Designing a minibinder against a bacterial DUF4252 domain protein

The starting design is a 72-residue minibinder that lays two helices against a largely hydrophobic surface of the target, a bacterial DUF4252 domain-containing protein.

Target: MALAAVISAPAVRAGELDAVFNEFKNRPNVEYVKVPKWLVKLGGLSADIGAEPLAGKVEGVKVLSMSDASKADKARFDNRFSKAASSLDEMLRVNDGGDKVTILTRKDGDKYRNIYILATDSSQCTLVEISGKFTADDIREMVNKND

Starting design: DDDEEIALLILAYLLAILRAFGINDEFLFRRLRKILRKYFRPDPDDGTIKFTYPKGKLEFRIDEDGRLYIRR

Folding the sequences together gives this model.
Amino acid sequence: MALAAVISAPAVRAGELDAVFNEFKNRPNVEYVKVPKWLVKLGGLSADIGAEPLAGKVEGVKVLSMSDASKADKARFDNRFSKAASSLDEMLRVNDGGDKVTILTRKDGDKYRNIYILATDSSQCTLVEISGKFTADDIREMVNKND
Amino acid sequence: DDDEEIALLILAYLLAILRAFGINDEFLFRRLRKILRKYFRPDPDDGTIKFTYPKGKLEFRIDEDGRLYIRR
């Protein structure tokens, strides 16, 4: 019986790119910000910027910004990101003269679970995770509310 | 398709979300604005950016302080 192998990973709560965030978040050329759920709820009480409807669906935000990366560090990041993101669904890919933006999600029926945004160039990147569950109508409703 | 339209809406709202939580990252903001301007043509008089998707209309305005205003 070999049931002892998977003890530390109730991965149901882990984001698909957590390994990428965890590897890079403590590096000296990296800024990492995590907005926990309780702080999202506080921010959602502020109605002055028009983000309130989405904030009600958001469970957390992670932002990792890597600057001035060596070629080796950038290649490692790109490789780790590509491997971790291989199971995700691509919503958008833009490449303009080496400036690249990619948006990924895990689709769960008609819902988008967790939204990941990677903005990158040859030596820099910012990776964003917006945790939560969103329908297309959830996101479209924000447009109507700001009207 | 729907995914692409929703992705563009998410990018527009990402700027507002980051400001709501006090995340001030000019590298990210500059790139997001650059990409959004590439997909949306700003009005030459007031800088309003318009995007029409199959089920509606989305307008953006980015002021000189970098604040994003979104309207239908």

The binder's first helix runs from target M91, Y112 and R140 across I115, I139 and V128 toward V35 and V40. Its second helix rests on the target's sheet near V94, V101 and T126, with salt bridges to target D99 and D121. Nothing here is measured in a lab: structures and outcomes alike are computed predictions. Substitutions always refer to binder residues, and each variant is built on and compared with the running best.

The first variant combines I35->L and K55->E. I35 sits in the second helix against target V94 and V101, while loop residue K55 has no stable contact. My read is a predicted loss in affinity, so the starting design stays. The complex has no reliable modelled arrangement, leaving no contacts to explain the loss.

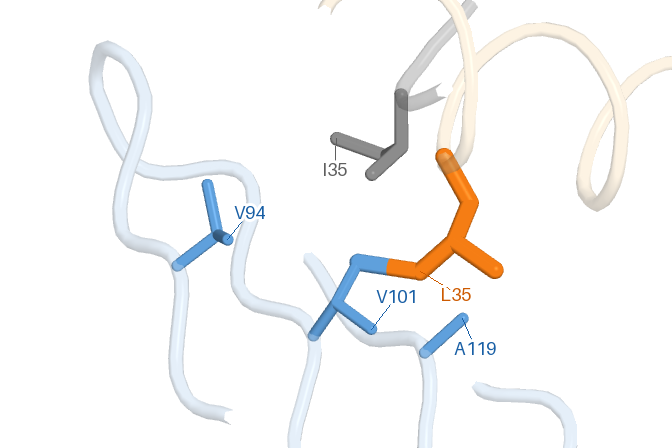
I35->L beside target V94, V101 and A119, with the old side chain gray, the new one orange and target residues blue. In every panel, a dashed line is a polar contact in that particular model; the discussion ignores those that don't recur across predictions.

Next come E4->D, where the first-helix glutamate touches target L92, and I35->M, again over target V94 and V101. The pair is predicted to weaken the interaction and is dropped. The binder's placement is again uncertain. Both losses involve removing a beta-branched side chain from position 35, which may matter, though each has a second substitution.

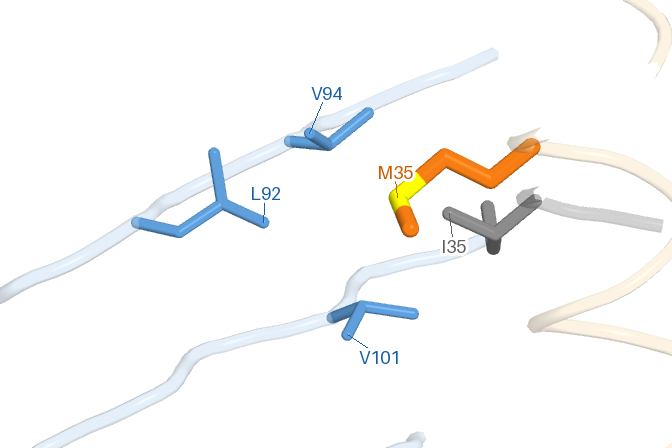
I35->M beside target L92, V94 and V101.

I6->L and A16->M both alter the first helix. I6 lies among target M91, Y112, A136, I139 and R140, and A16 grazes target I49 and A51. This variant is expected to bind about equally and is not kept. L6 retains all those neighbours except M91, and M16 reaches target V143 as binder R72 leaves it, so the changes may cancel.

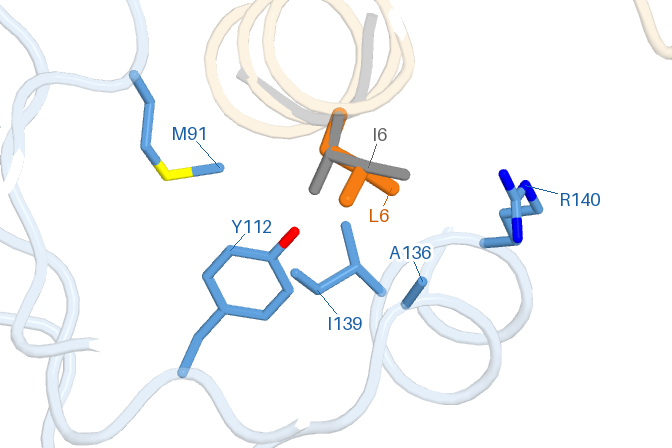
I6->L among target M91, Y112, A136, I139 and R140.

F21->H changes the end of the first helix, which touches target V35, V40 and G43, and I35->V shortens the side chain over target V94 and V101. With both in place, the binder is predicted to bind more tightly, and this becomes the running best. H21 lies against target V35 and L39 and hydrogen-bonds to the L39 backbone, which phenylalanine's ring cannot do. Binder V35 keeps its branching and both partners. The hydrogen bond is a plausible cause, but neither substitution is isolated.

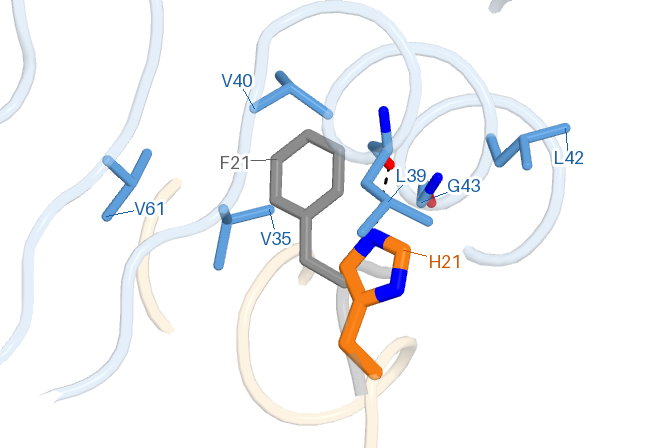
F21->H near target V35, L39, V40 and G43.

The following variant carries L9->I, I17->L and D25->F. In the first helix, L9 touches target I139, R140, M142 and V143, and I17 touches target G43. Loop residue D25 hydrogen-bonds to target S65 and T126. I read this as a computed gain in affinity, and all three carry forward. I9 keeps I139 and M142, L17 finds target I49 and V61, and F25 has no consistent partner. Binder R31 also gains a hydrogen bond to target Q124, and L68 a backbone one to I49. Better hydrophobic seating at 17 may help, but the credit cannot be divided.

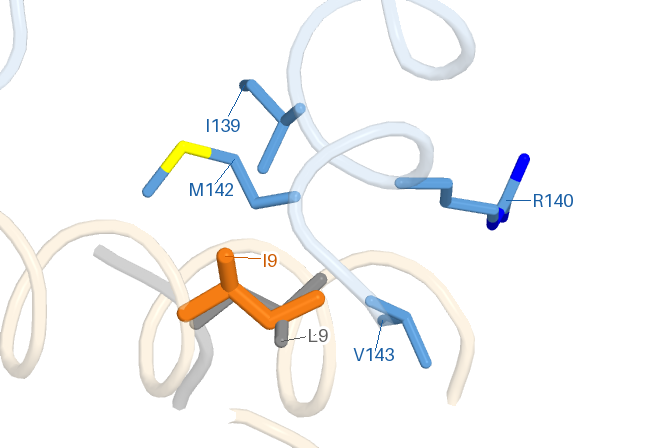
L9->I beside target I139, R140, M142 and V143.

L28->F and K34->D fall in the second helix, where L28 brushes target A119, T126 and V128, and K34 forms a salt bridge with target D99. Together they leave the predicted interaction much as it was, and the running best stands. The binder shifts, F28 settles against those three residues and target I117, and D34 loses the bridge. Added packing may offset the lost charge pair.

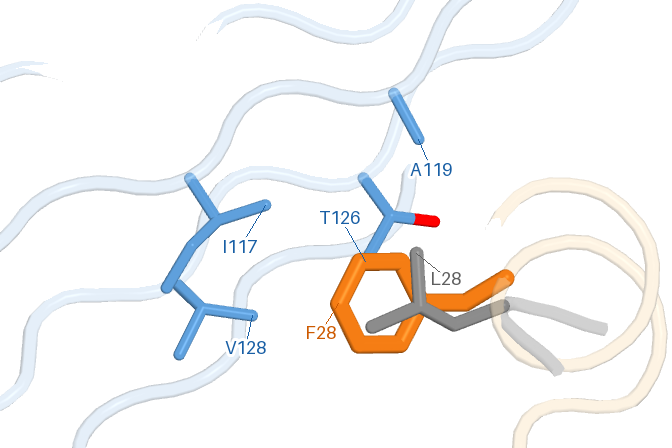
L28->F beside target I117, A119, T126 and V128.

A16->S alters a first-helix residue that grazes target I49, and K38->R a second-helix residue with no lasting contact. The variant is predicted to bind better and becomes the running best. S16 still only grazes I49, R38 brushes target V94, and binder I70 gains target N146 while Y13 loses I49. These small changes do not explain the gain.

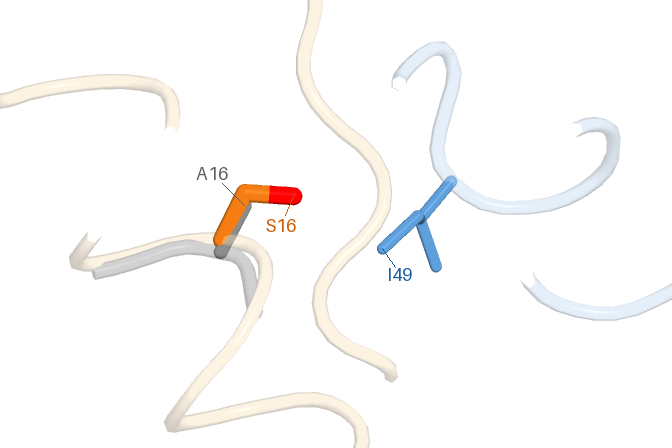
A16->S beside target I49.

L28->M replaces the leucine on target T126, and R67->L replaces a third-strand arginine lying against target I49. With these substitutions, modelled binding is looser, and neither is kept. M28 still meets T126, but L67 touches target A47 instead. Binder E5 loses its salt bridge to target R140, and I70 and R72 lose target N146 and V143, suggesting a poorer fit at the target's C-terminal end.

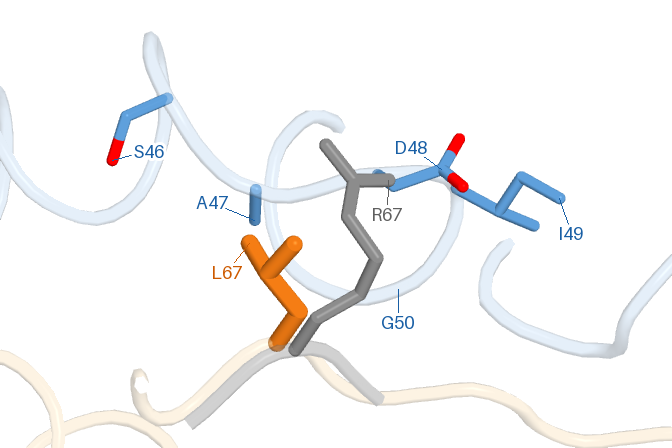
R67->L beside target residues S46 through G50.

I9->Y, V35->F and L68->W introduce aromatic rings. I9 touches target I139, M142 and V143, binder V35 touches target V94, D99 and V101, and third-strand L68 skims target I49, M142 and N146. My read is a large predicted loss in affinity, so the set is discarded. Y9 loses M142, W68 finds no stable partner, and F35 leaves V94 for target K100, A119 and T120. The salt bridges from binder E5 and R31 also disappear. Crowding is a likely reason, though no single ring can be blamed.

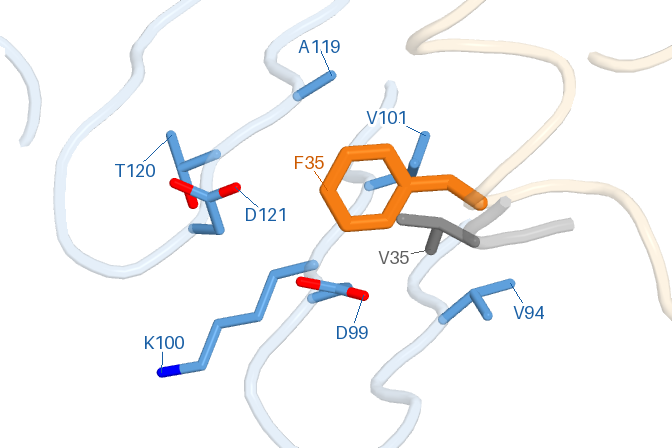
V35->F near target V94, D99, K100, V101, A119 and T120.

N24->Q lengthens a loop residue with no regular target contact, and Y39->F removes the hydroxyl from a second-helix residue that brushes target L92. The pair is predicted to weaken the interaction greatly and is set aside. Q24 remains free and F39 meets target V94, but the binder shifts: L14 loses target I130, and R31 loses target A119 and D121. The displacement may account for the loss, though its cause is unclear.

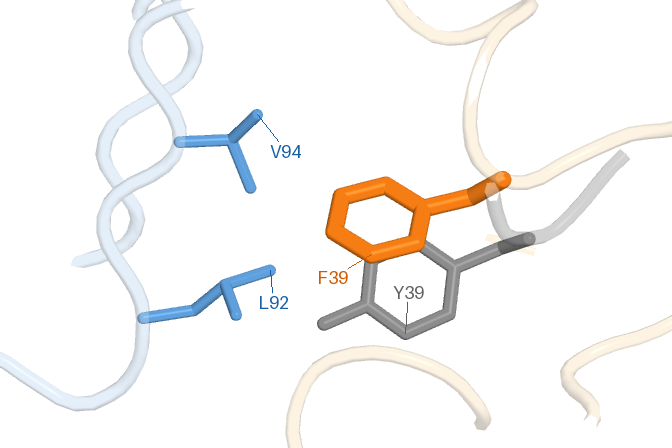
Y39->F beside target L92 and V94.

I10->Y stands alone, at a first-helix position resting on target I115 and I139. This variant is expected to bind worse and is not kept. Y10 adds target L54 and F134, yet binder D2, E5 and I6 all lose target R140. The larger ring probably pries the start of the helix away, costing more than its extra packing returns.

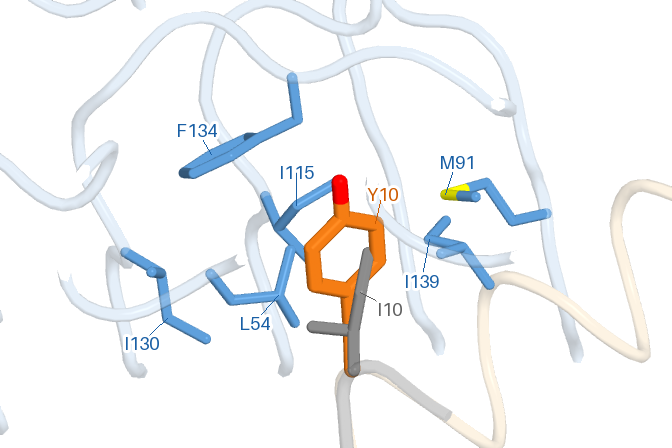
I10->Y among target L54, I115, F134 and I139.

E4->Q, A7->G and I70->A come together. In the first helix, E4 touches target L92, and A7 touches target M91 and I103. Third-strand I70 covers target M142, V143 and N146. With all three made, predicted binding is far looser, and the running best is unchanged. Q4 keeps L92, G7 scarcely reaches its neighbours, and A70 loses M142, retaining V143 and forming a backbone hydrogen bond with N146. Reduced hydrophobic packing and glycine's poor helix propensity could both contribute.

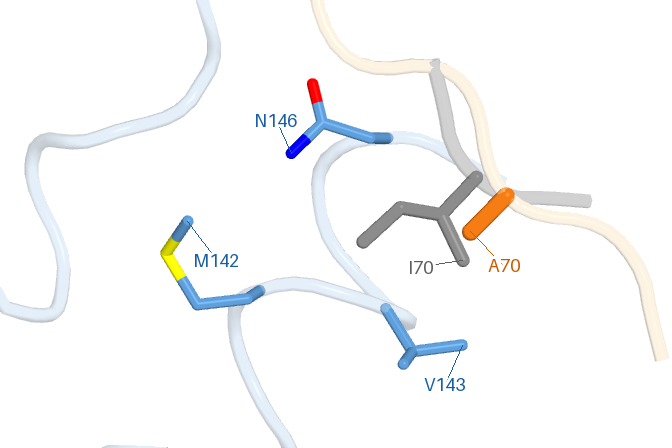
I70->A beside target M142, V143 and N146.

G66->T adds a side chain in the third strand, where the glycine lightly touches target I49. I read it as a computed loss in affinity, and G66 stays. T66 makes no stable contact, and binder I70 loses target N146. The strand may need a backbone shape that glycine adopts more easily than threonine.

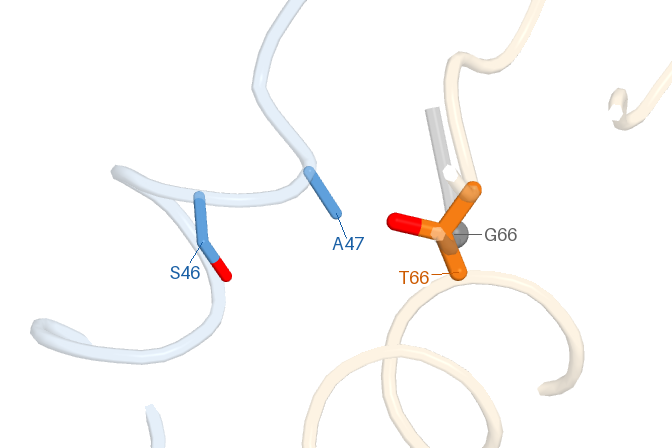
G66->T near target S46 and A47.

L68->I changes the branching of the third-strand leucine that skims target I49, M142 and N146. It is predicted to weaken the interaction and is dropped. I68 loses those light contacts. Binder A7 and L11 gain packing, but the second helix loses contacts with target V94 and D99 and the salt bridge from R37 to target D96. Leucine's shape may help seat the binder, since tryptophan also fails to hold contact here.

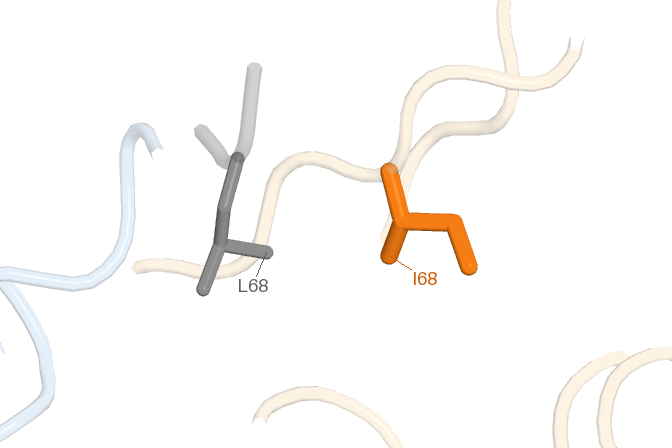
L68->I, with the old binder laid onto the new pose and no target residue close enough to draw.

R31->E reverses a charge in the second helix, where the arginine touches target A119, forms a salt bridge with D121 and hydrogen-bonds to Q124. The variant is predicted to bind better and becomes the running best. Binder E31 gives up both polar bonds and lies against target A119 and D99, despite the latter's like charge. Meanwhile binder F25 gains target E31 and V33, and Y13 gains target I130. Local electrostatics do not explain the gain; the shorter side chain may let hydrophobic residues elsewhere settle closer.

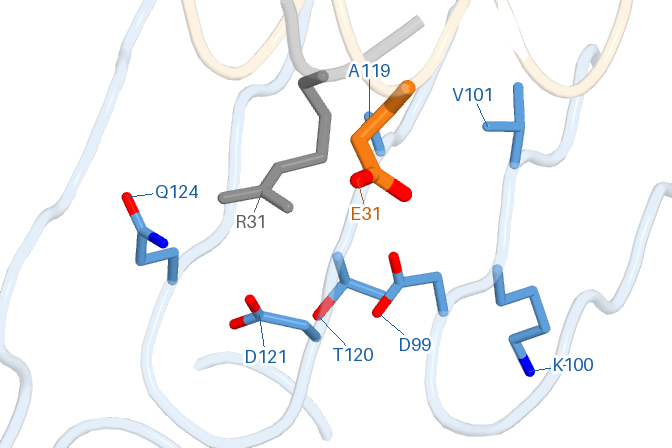
R31->E near target D99, A119, D121 and Q124.

H21->M replaces the histidine hydrogen-bonded to the backbone of target L39, and L58->R changes a second-strand residue now without a stable contact. With both present, the binder is modelled to bind more loosely, so neither carries forward. M21 touches target V35, L39 and L45 but loses the hydrogen bond, and R58 comes near the like-charged target R140. Binder I9, L14 and L17 each lose a hydrophobic partner. This fits a useful role for the H21 bond, though R58 may share the cost.

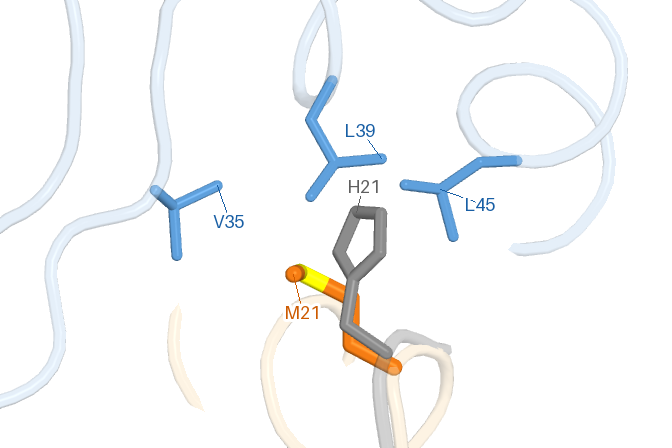
H21->M beside target V35, L39 and L45.

L28->S and L32->I alter second-helix leucines resting on target T126 and V101, respectively. My read is a large predicted loss in affinity, and the pair is rejected. S28 only brushes target S65 and T126, while I32 leaves V101 and grazes target A119. Binder F25 also loses target E31 and V63, and E5 its bridge to target R140. Thinner hydrophobic cover over the sheet is the likely reason.

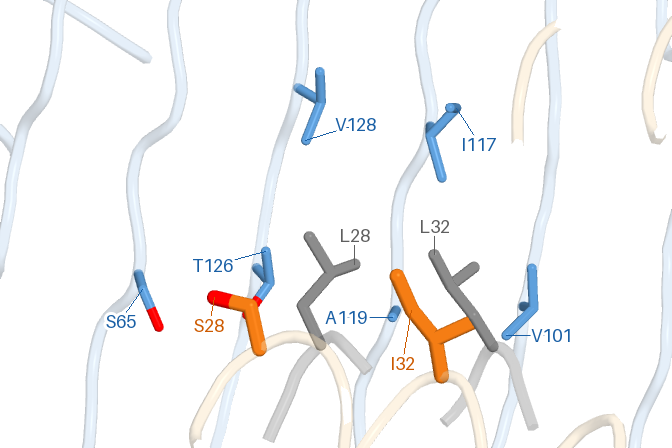
L28->S and L32->I near target S65, V101, A119 and T126.

The overall best is the R31->E variant, which also carries L9->I, A16->S, I17->L, F21->H, D25->F, I35->V and K38->R. It is predicted to bind far better than the starting design, with a confidently modelled interface.

Final design: DDDEEIALIILAYLLSLLRAHGINFEFLFRELRKVLRRYFRPDPDDGTIKFTYPKGKLEFRIDEDGRLYIRR

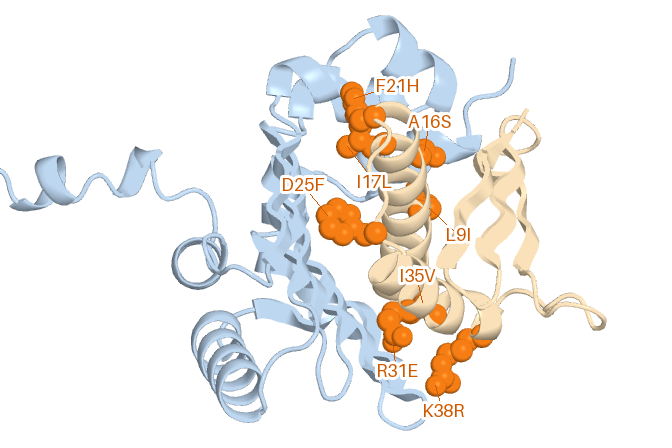
The whole final complex, with the target pale blue, the binder pale orange and side chains that differ from the start as orange spheres.

Against this target, the predictions favor a first helix with aliphatic side chains at 6, 9, 10, 14 and 17, covering target I139, M142, I115, V128 and V61. Binder A7 fits against target M91 and I103, and Y13 spans target L54, I130 and M142. Acidic residues at 2, 3 and 5 pair with target R140 and K107. At the far end, the favored design has histidine at 21 bonding to the target L39 backbone and phenylalanine at 25 over target V33 and V63.

In the second helix, the predictions favor F27 beside target C125, leucines at 28 and 32 over target T126 and V101, and a compact branched residue at 35 over target V94 and V101. Binder K34 and R37 pair with target D99 and D96, while glutamate is preferred to arginine at 31 despite the acidic surroundings.

The clearest substitutions to avoid are I10->Y, G66->T and L68->I, each predicted to weaken binding on its own. Combined variants also argue, less directly, against bulk at 9 and 35, shrinking 7, 28 or 70, and changing N24 and Y39 together. Extra contact at one position is worth judging by what it does to the rest of the interface.